# Designing a nanobody against a Roadblock/LAMTOR2 domain-containing protein from Parachela

Target sequence: MMTTTKATRDMLDVDESEIDEILSRIKSHKGVLGVMVLTQDGVILRSTLDDETAASYASVVHDLVSRTRHGVRDLDPGNDLSFLRIRTKKHEIMVAPDRDYLLIVIQNPNAKEGQQEVLRVRSVQESDEDSDRIPK

Starting nanobody, numbered sequentially along the chain: QVQLVESGGGLVQAGDSLRLSCAASGRTDIISIMGWFRQAPGKERERVASINLRSGRTDYADSVKGRFTISRDNAKRTLYLQMNTLKPEDTAVYYCAALTYSLNLYWGQGTQVTVSS

In silico complex, binder last:
Amino acid sequence: MMTTTKATRDMLDVDESEIDEILSRIKSHKGVLGVMVLTQDGVILRSTLDDETAASYASVVHDLVSRTRHGVRDLDPGNDLSFLRIRTKKHEIMVAPDRDYLLIVIQNPNAKEGQQEVLRVRSVQESDEDSDRIPK
Amino acid sequence: QVQLVESGGGLVQAGDSLRLSCAASGRTDIISIMGWFRQAPGKERERVASINLRSGRTDYADSVKGRFTISRDNAKRTLYLQMNTLKPEDTAVYYCAALTYSLNLYWGQGTQVTVSS
């Protein structure tokens, strides 16, 4: 049960309300342990995680995305990173980079609902983002 | 994790100006929005002004628009409230507030502003 106070609501930036709606919807899915939105520079805009955990994940994930994007572009300059999934012993970290933001979802392994929502929020065009072909 | 200390309150006459300061310390890197609230005796605490630290967007209560200006010193972790053309109805305890990216809200202890007729 969320207990957002009137004071908290009065401080929220209305220009960022779409981000708050996206986080609320994703975090409601079974298996989702946390959701974060960063700028492309790695600055946290919102998080459902506590502040210390959010800061740690933001730093690490931003660095990994930057290096992975560089590697993808080295392999094919006309290509770009569209989705990154990191499975660890405890959970999965899913990252959906976009022009303006990085969407980060931490979830139980094999939590399909969280994955589908991330893909829907990031992009709905062509929607073939999970192609099983690997260019040679 | 975040501590906020207000200063600059006092007793002034209607029409005067006053500048409040709020020094933030601790984990200030997690703060997304800062603001000023006030509470007059017998009334609910109300938002006066807020500023988004990333975008610089400000917002003001209707009762203070045009008279009050919120600002921040990027170098010093200090939030300001410049209060011009003060009225007796501005009399209140003014509180600094900081909202983190995870929507945790921190408060200062308040500074009294009293405006006499």

All structures and binding outcomes described here were predicted by computation, and none was measured in an experiment.

## CDR2 and the edge of CDR3

The first design made the substitution N52R in CDR2, where the binder's Asn52 hydrogen-bonded to the target's Asp13 and Glu16. It ranked far lower than the starting nanobody, which remained the current lead. The pose shifted: arginine reached the target's Leu12 backbone, Asp41 and Val43, while the binder's Arg57 lost Asp15. Despite its complementary charge, arginine was probably too long for this site.

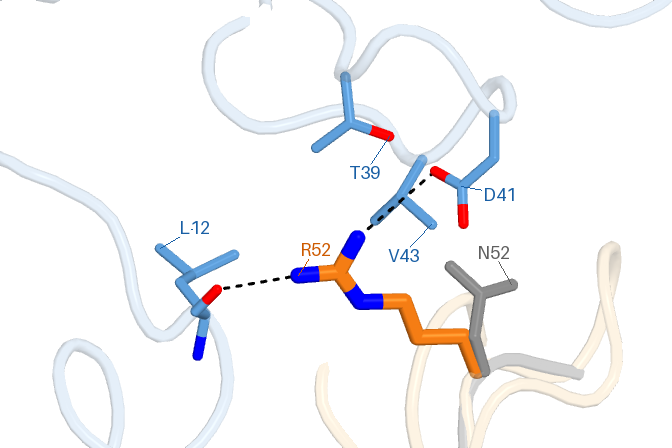
N52R near target Leu12, Asp41 and Val43, with the old binder laid onto the new pose, the old side chain gray, the new one orange and target residues blue. The close-ups each come from a single predicted structure, whose polar contacts are dashed; a bond that most other predictions lack is treated as absent in the text.

Next came R27K with Y101L. In CDR1, Arg27 only grazed the target's Ala55; in CDR3, Tyr101 lay against target Ile44 and made a backbone-to-backbone hydrogen bond with Ser47. The pair ranked lower. Lys27 found no lasting partner, and Leu101 kept Ile44 but lost the backbone bond. The binder's Ser102 backbone and Asn104 also let go of target Asp51, suggesting a loosened CDR3, though either substitution could have been responsible.

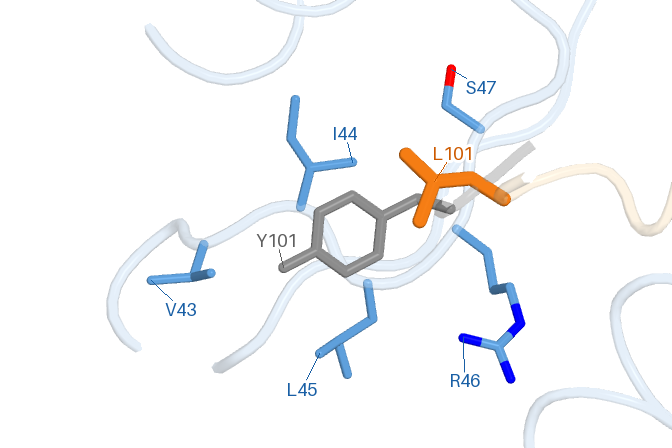
Y101L beside target Ile44, Arg46 and Ser47.

N52D was then combined with N104Y, replacing the asparagine bonded to target Asp13 and Glu16 and the CDR3 asparagine bonded to Asp51. This design ranked far lower and could not be placed reliably on the target. Aspartate would face like charges and tyrosine might crowd Asp51, but their effects could not be separated.

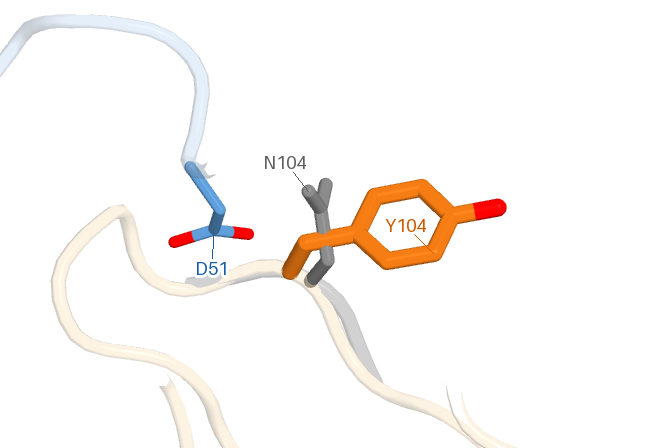
N104Y with target Asp51.

## Around the target's Met11 and Leu12

L99M and Y101A changed CDR3 at Leu99, which rested on the target's Thr8 and Met11, and at Tyr101, beside Ile44 and Ser47. Together they ranked higher, and both were carried into the current lead. Met99 extended to target Leu12, while Ala101 retained its predecessor's contacts and added Arg46. The binder's Leu103 also met Arg46, although the Ser102 backbone bond to Asp51 disappeared. A longer, flexible side chain plausibly filled the hydrophobic patch better, but this pair alone could not establish that.

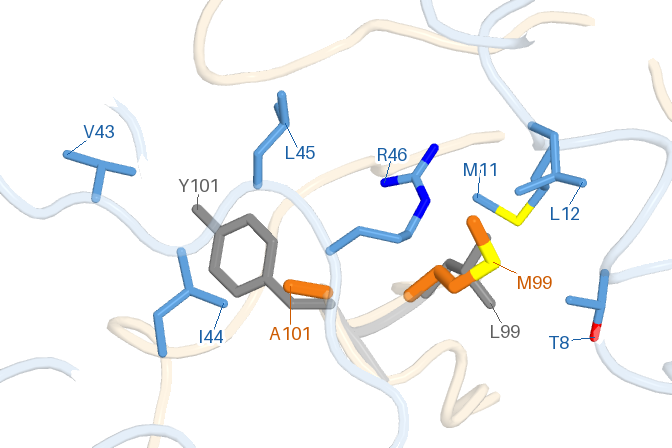
L99M and Y101A among target Thr8, Met11, Leu12, Ile44 and Arg46.

In CDR1, I33F replaced an isoleucine touching the target's Met11 and Leu12. The design ranked higher and became the current lead, now carrying I33F, L99M and Y101A. Phe33 gave up Met11 but spanned Leu12 and Arg46, and the binder's Leu103 moved from Arg46 to Thr8. A broad ring probably suited a surface formed by a leucine and the long arm of an arginine.

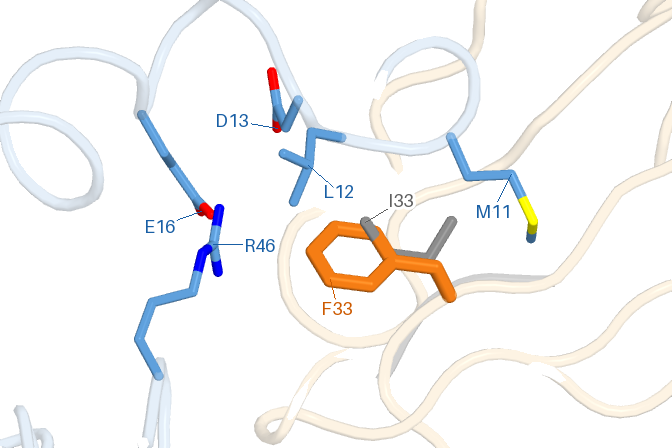
I33F near target Met11, Leu12 and Arg46.

## The Ile44–Ser47 segment and the acidic loop

A101Y restored tyrosine where Ala101 touched target Ile44 and bonded to the Ser47 backbone. The ranking was essentially unchanged, so alanine stayed. Tyrosine preserved those interactions, reached Asp51 and Ala54, and hydrogen-bonded to the Asp51 backbone, all without evident benefit. The main chain may have mattered more here than side-chain size.

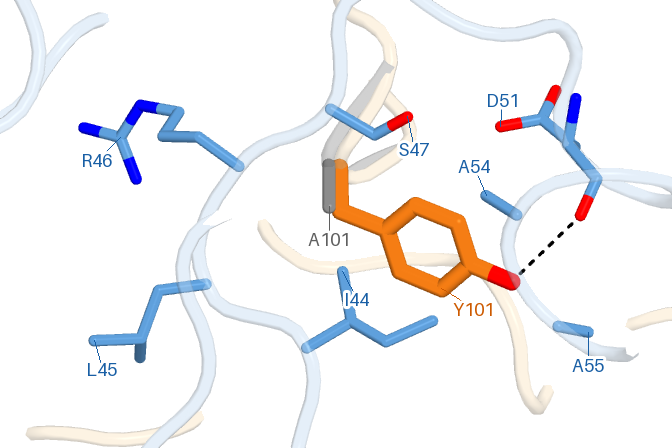
A101Y with target Ile44, Ser47, Asp51 and Ala54.

R57I and A101E altered both CDR2's Arg57, salt-bridged to target Asp13 and Asp15, and the alanine beside Ile44 and Ser47. The combination ranked far lower, with no dependable binding arrangement. Removing a positive charge and adding a negative one probably suited this acidic target poorly, though neither substitution was isolated.

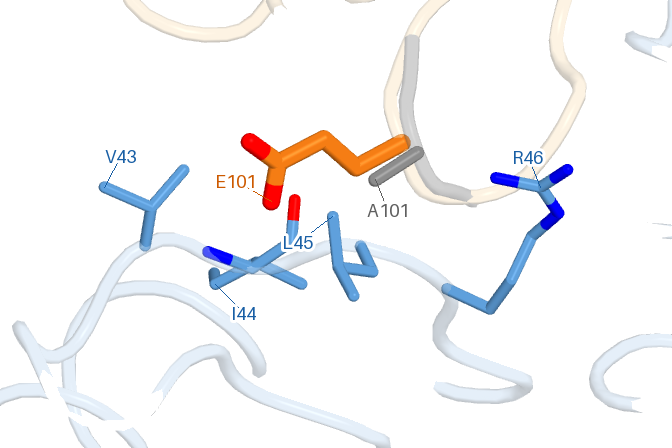
A101E near target Ile44 and Arg46, with the variant laid onto the earlier design's pose.

## Position 99 of CDR3

M99I replaced the methionine lying across the target's Thr8, Met11 and Leu12. It ranked far lower than the current lead. Isoleucine no longer reached Leu12, and the binder's Phe33 traded Arg46 for Asp13 and Glu16. A shorter side chain branching close to the backbone may have disturbed the neighboring fit.

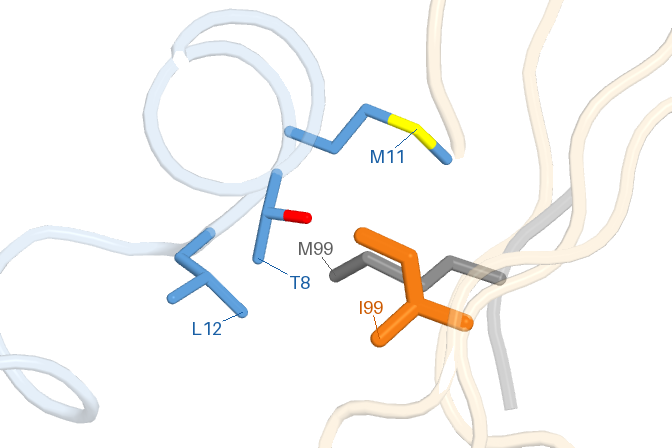
M99I against target Thr8, Met11 and Leu12.

M99L returned that same methionine, with its reach from Thr8 to Leu12, to the original leucine. This ranked lower, though less severely. Leucine also missed target Leu12, and the binder's Leu105 lost Ala7. Both branched replacements thus fell short of Leu12, supporting methionine's reach as the source of the earlier gain.

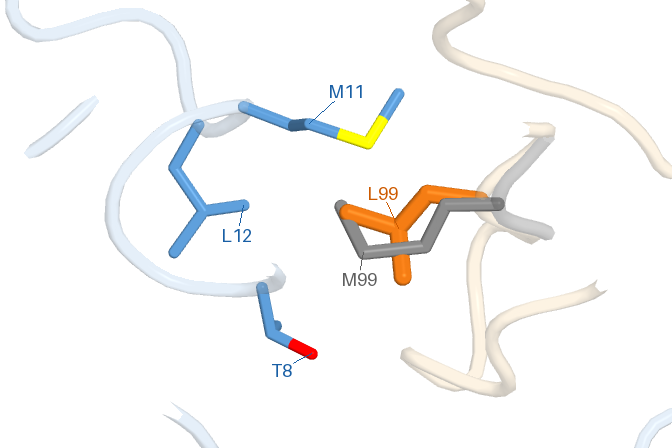
M99L against target Thr8, Met11 and Leu12.

## CDR2 opposite Asp13, Asp15 and Glu16

R57D reversed the charge of the arginine paired with target Asp13 and Asp15. The result ranked far lower. Asp57 made no persistent contact, and the binder lost its Asn52–Asp13 bond and its Phe33–Arg46 and Ala97–Met11 contacts. Exchanging salt bridges for repulsion likely unsettled the surrounding interface too.

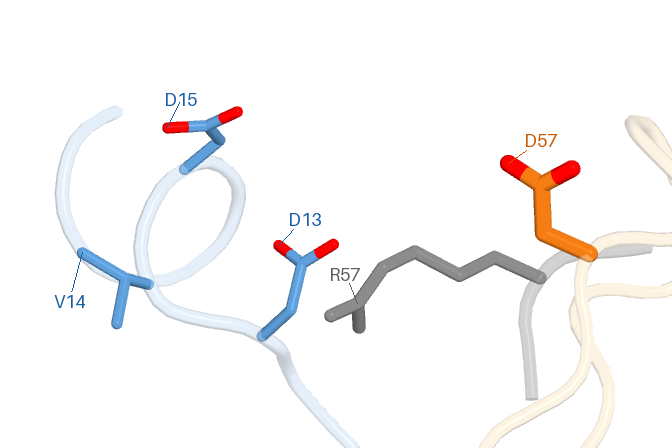
R57D opposite target Asp13, Val14 and Asp15.

S55I changed a CDR2 serine that only brushed the target's Asp13. It ranked far lower than the current lead. Isoleucine skimmed Glu16, while the binder's Asn52 lost its bond to Asp13 and Arg57 stopped nestling against Asp15. Serine may have helped shape the loop in a way that a larger residue could not.

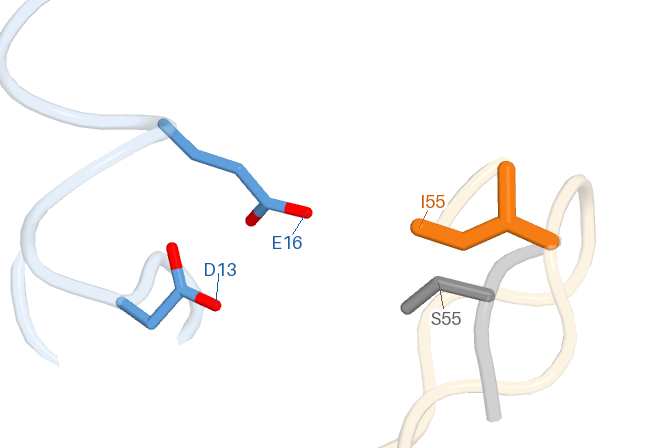
S55I near target Asp13 and Glu16.

N52Y with A101Q enlarged the asparagine bonded to target Asp13 and Glu16 and the alanine at Ile44 and Ser47. The ranking was far lower, and the predicted placement was uncertain. Since position 101 had already accommodated tyrosine, crowding at 52 seemed the likelier cause, although glutamine was never tested alone.

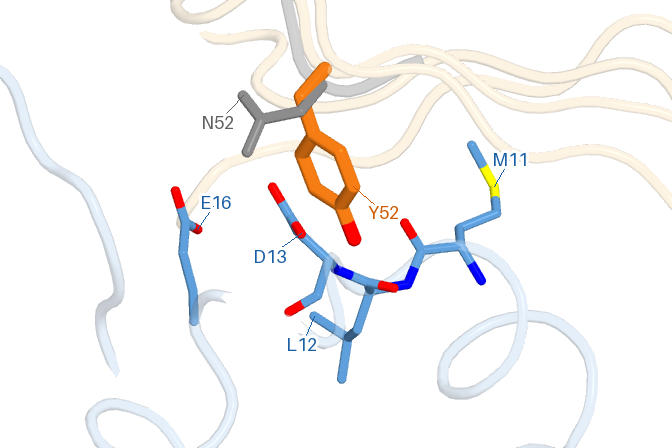
N52Y near target Asp13 and Glu16, with the variant laid onto the earlier design's pose.

## The helix from Ala7 to Met11 and its surroundings

M34L and L103F changed CDR1's Met34, at the fringe of target Met11, and CDR3's Leu103, which touched Thr8. This design ranked lower. Leu34 remained peripheral, whereas Phe103 contacted target Met2, Leu12, Leu23 and Arg46, and the binder's Ser55 bonded to Asp13. However, Phe33 lost Arg46. The rings may have competed for that surface, but an effect of M34L could not be excluded.

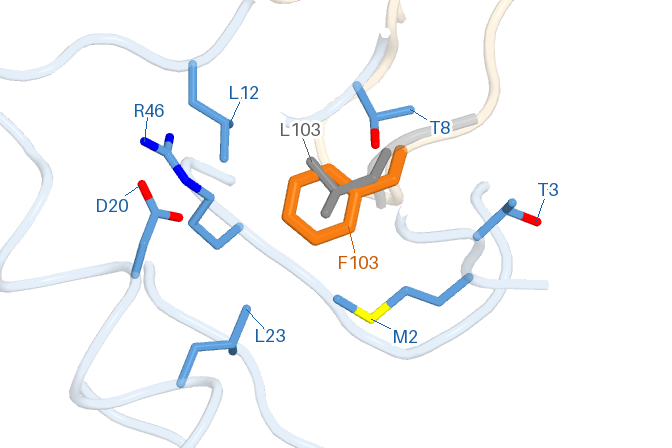
L103F among target Met2, Thr8, Leu12, Leu23 and Arg46.

S50G removed a CDR2 side chain that made only glancing contact with target Asp10 and Met11. The design ranked far lower. Glycine had no steady partner, but the contacts did not explain so large a drop.

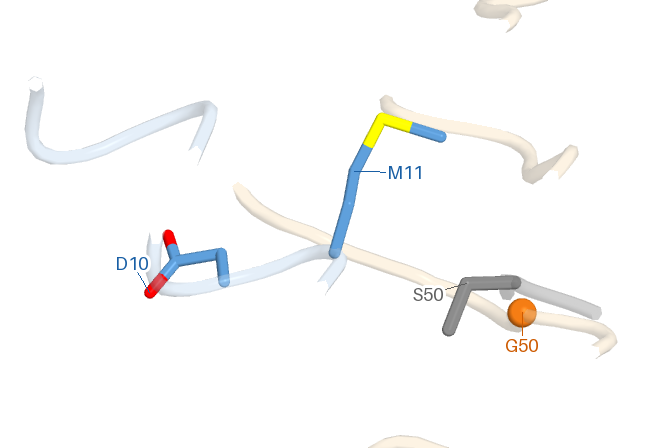
S50G beside target Asp10 and Met11.

F33V and M99Y replaced the phenylalanine on target Leu12 and Arg46 and the methionine on Thr8, Met11 and Leu12. They ranked far lower and yielded no trustworthy model of the complex. Valine could have left a gap, tyrosine could have been too bulky, or both.

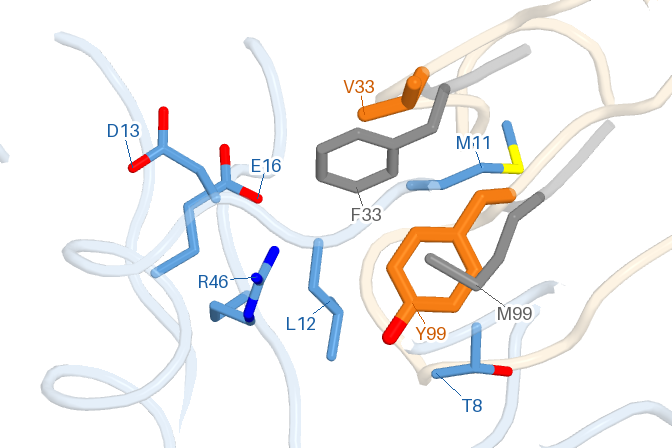
M99Y and F33V around target Thr8, Met11, Leu12 and Arg46.

S50T was paired with N52E, changing the serine near target Asp10 and Met11 and the asparagine bonded to Asp13 and Glu16. This pair ranked far lower. Thr50 settled against Met11, but Glu52 scarcely met Glu16. The binder's Arg57 left Asp15 for Glu16 and the Met11 backbone, and framework Arg47 lost its bond to the Asp10 backbone. Repulsion at 52 was plausible, though threonine's share remained unknown.

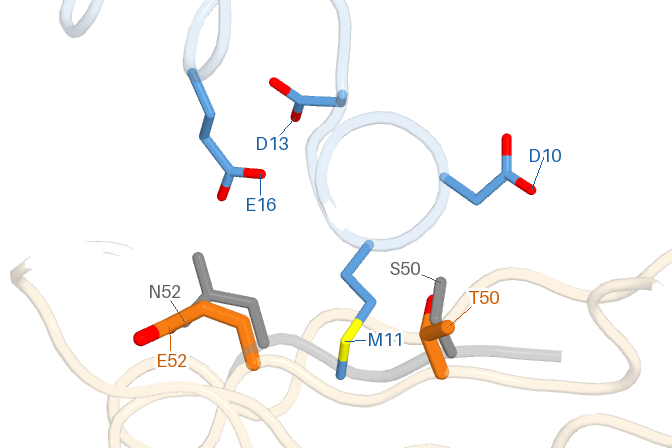
N52E and S50T with target Asp10, Met11, Asp13 and Glu16.

In CDR3, A98D and S102I replaced an alanine marginally touching target Met11 and a serine hydrogen-bonded to Asp51 and the Leu49 backbone. The design ranked far lower, with no convincing placement. Isoleucine lacks serine's hydroxyl, and aspartate would bring charge near a hydrophobic patch; either might have been costly.

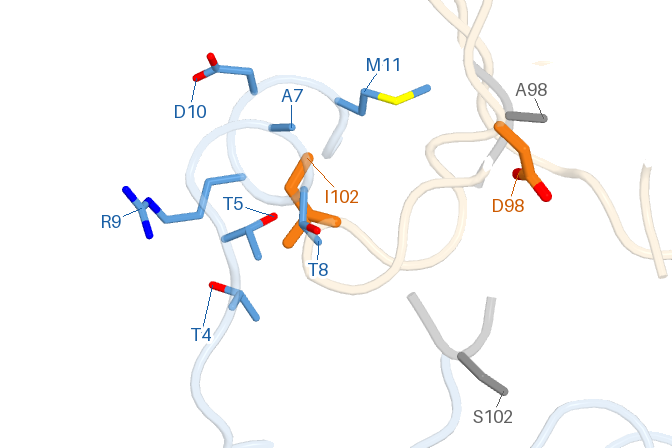
S102I and A98D near target Ala7, Thr8 and Met11, with the variant laid onto the earlier design's pose.

G35Y and S55Q enlarged CDR1's Gly35 and CDR2's Ser55, which lightly touched target Met11 and Asp13, respectively. They ranked far lower, and the binding arrangement was unresolved. Both sites may have needed small residues, but the pair could not show which mattered more.

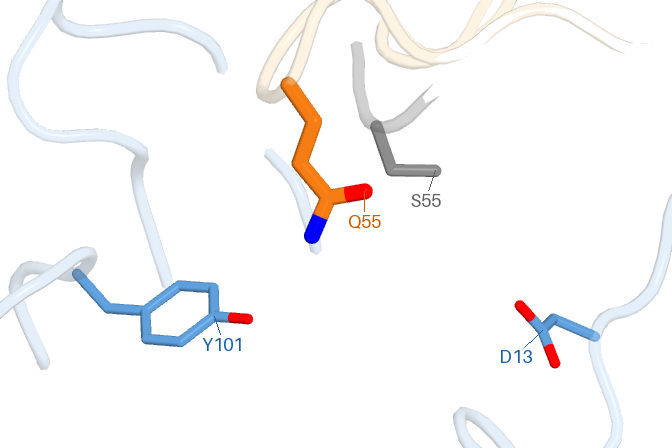
S55Q with the target's Asp13 and Tyr101.

## What the target wants from a binder

The best design carried I33F, L99M and Y101A. It ranked higher than the starting nanobody and had a confidently predicted interface.

Final sequence: QVQLVESGGGLVQAGDSLRLSCAASGRTDIISFMGWFRQAPGKERERVASINLRSGRTDYADSVKGRFTISRDNAKRTLYLQMNTLKPEDTAVYYCAAMTASLNLYWGQGTQVTVSS

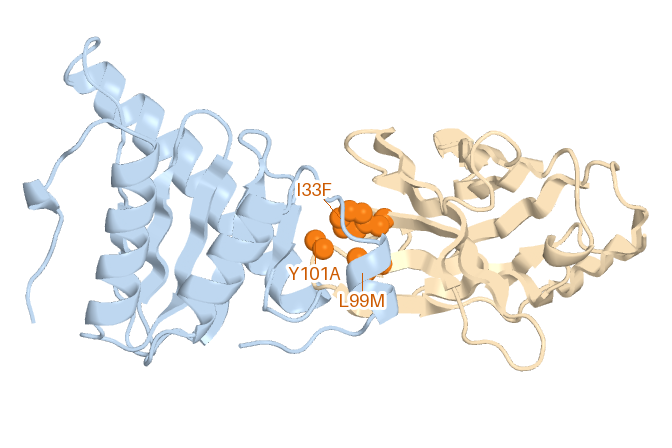
The final complex, with the target pale blue, the binder pale orange and side chains that differ from the start as orange spheres.

The predictions favored a closely fitted hydrophobic center: flexible methionine at binder position 99 across target Thr8, Met11 and Leu12, and phenylalanine at 33 across Leu12 and Arg46. The binder's Phe37, Ala97, Leu103, Leu105 and Trp107 covered more of the target's Ala7–Met11 helix, although their individual contributions were not isolated.

At the target's acidic loop, the models preferred a compact, neutral hydrogen-bond donor, Asn52, and a positive Arg57, with serines retained at binder positions 50 and 55. On the other flank, binder position 101 accepted alanine or tyrosine, both keeping the backbone bond to target Ser47, while Thr100, Ser102 and Asn104 offered polar groups to target Asp51.

The predictions argued against negative charge facing the acidic loop, bulky residues at 52 or 55, glycine at 50, and leucine or isoleucine at 99. Extra contacts alone did not ensure better predicted binding, particularly when existing ones were displaced.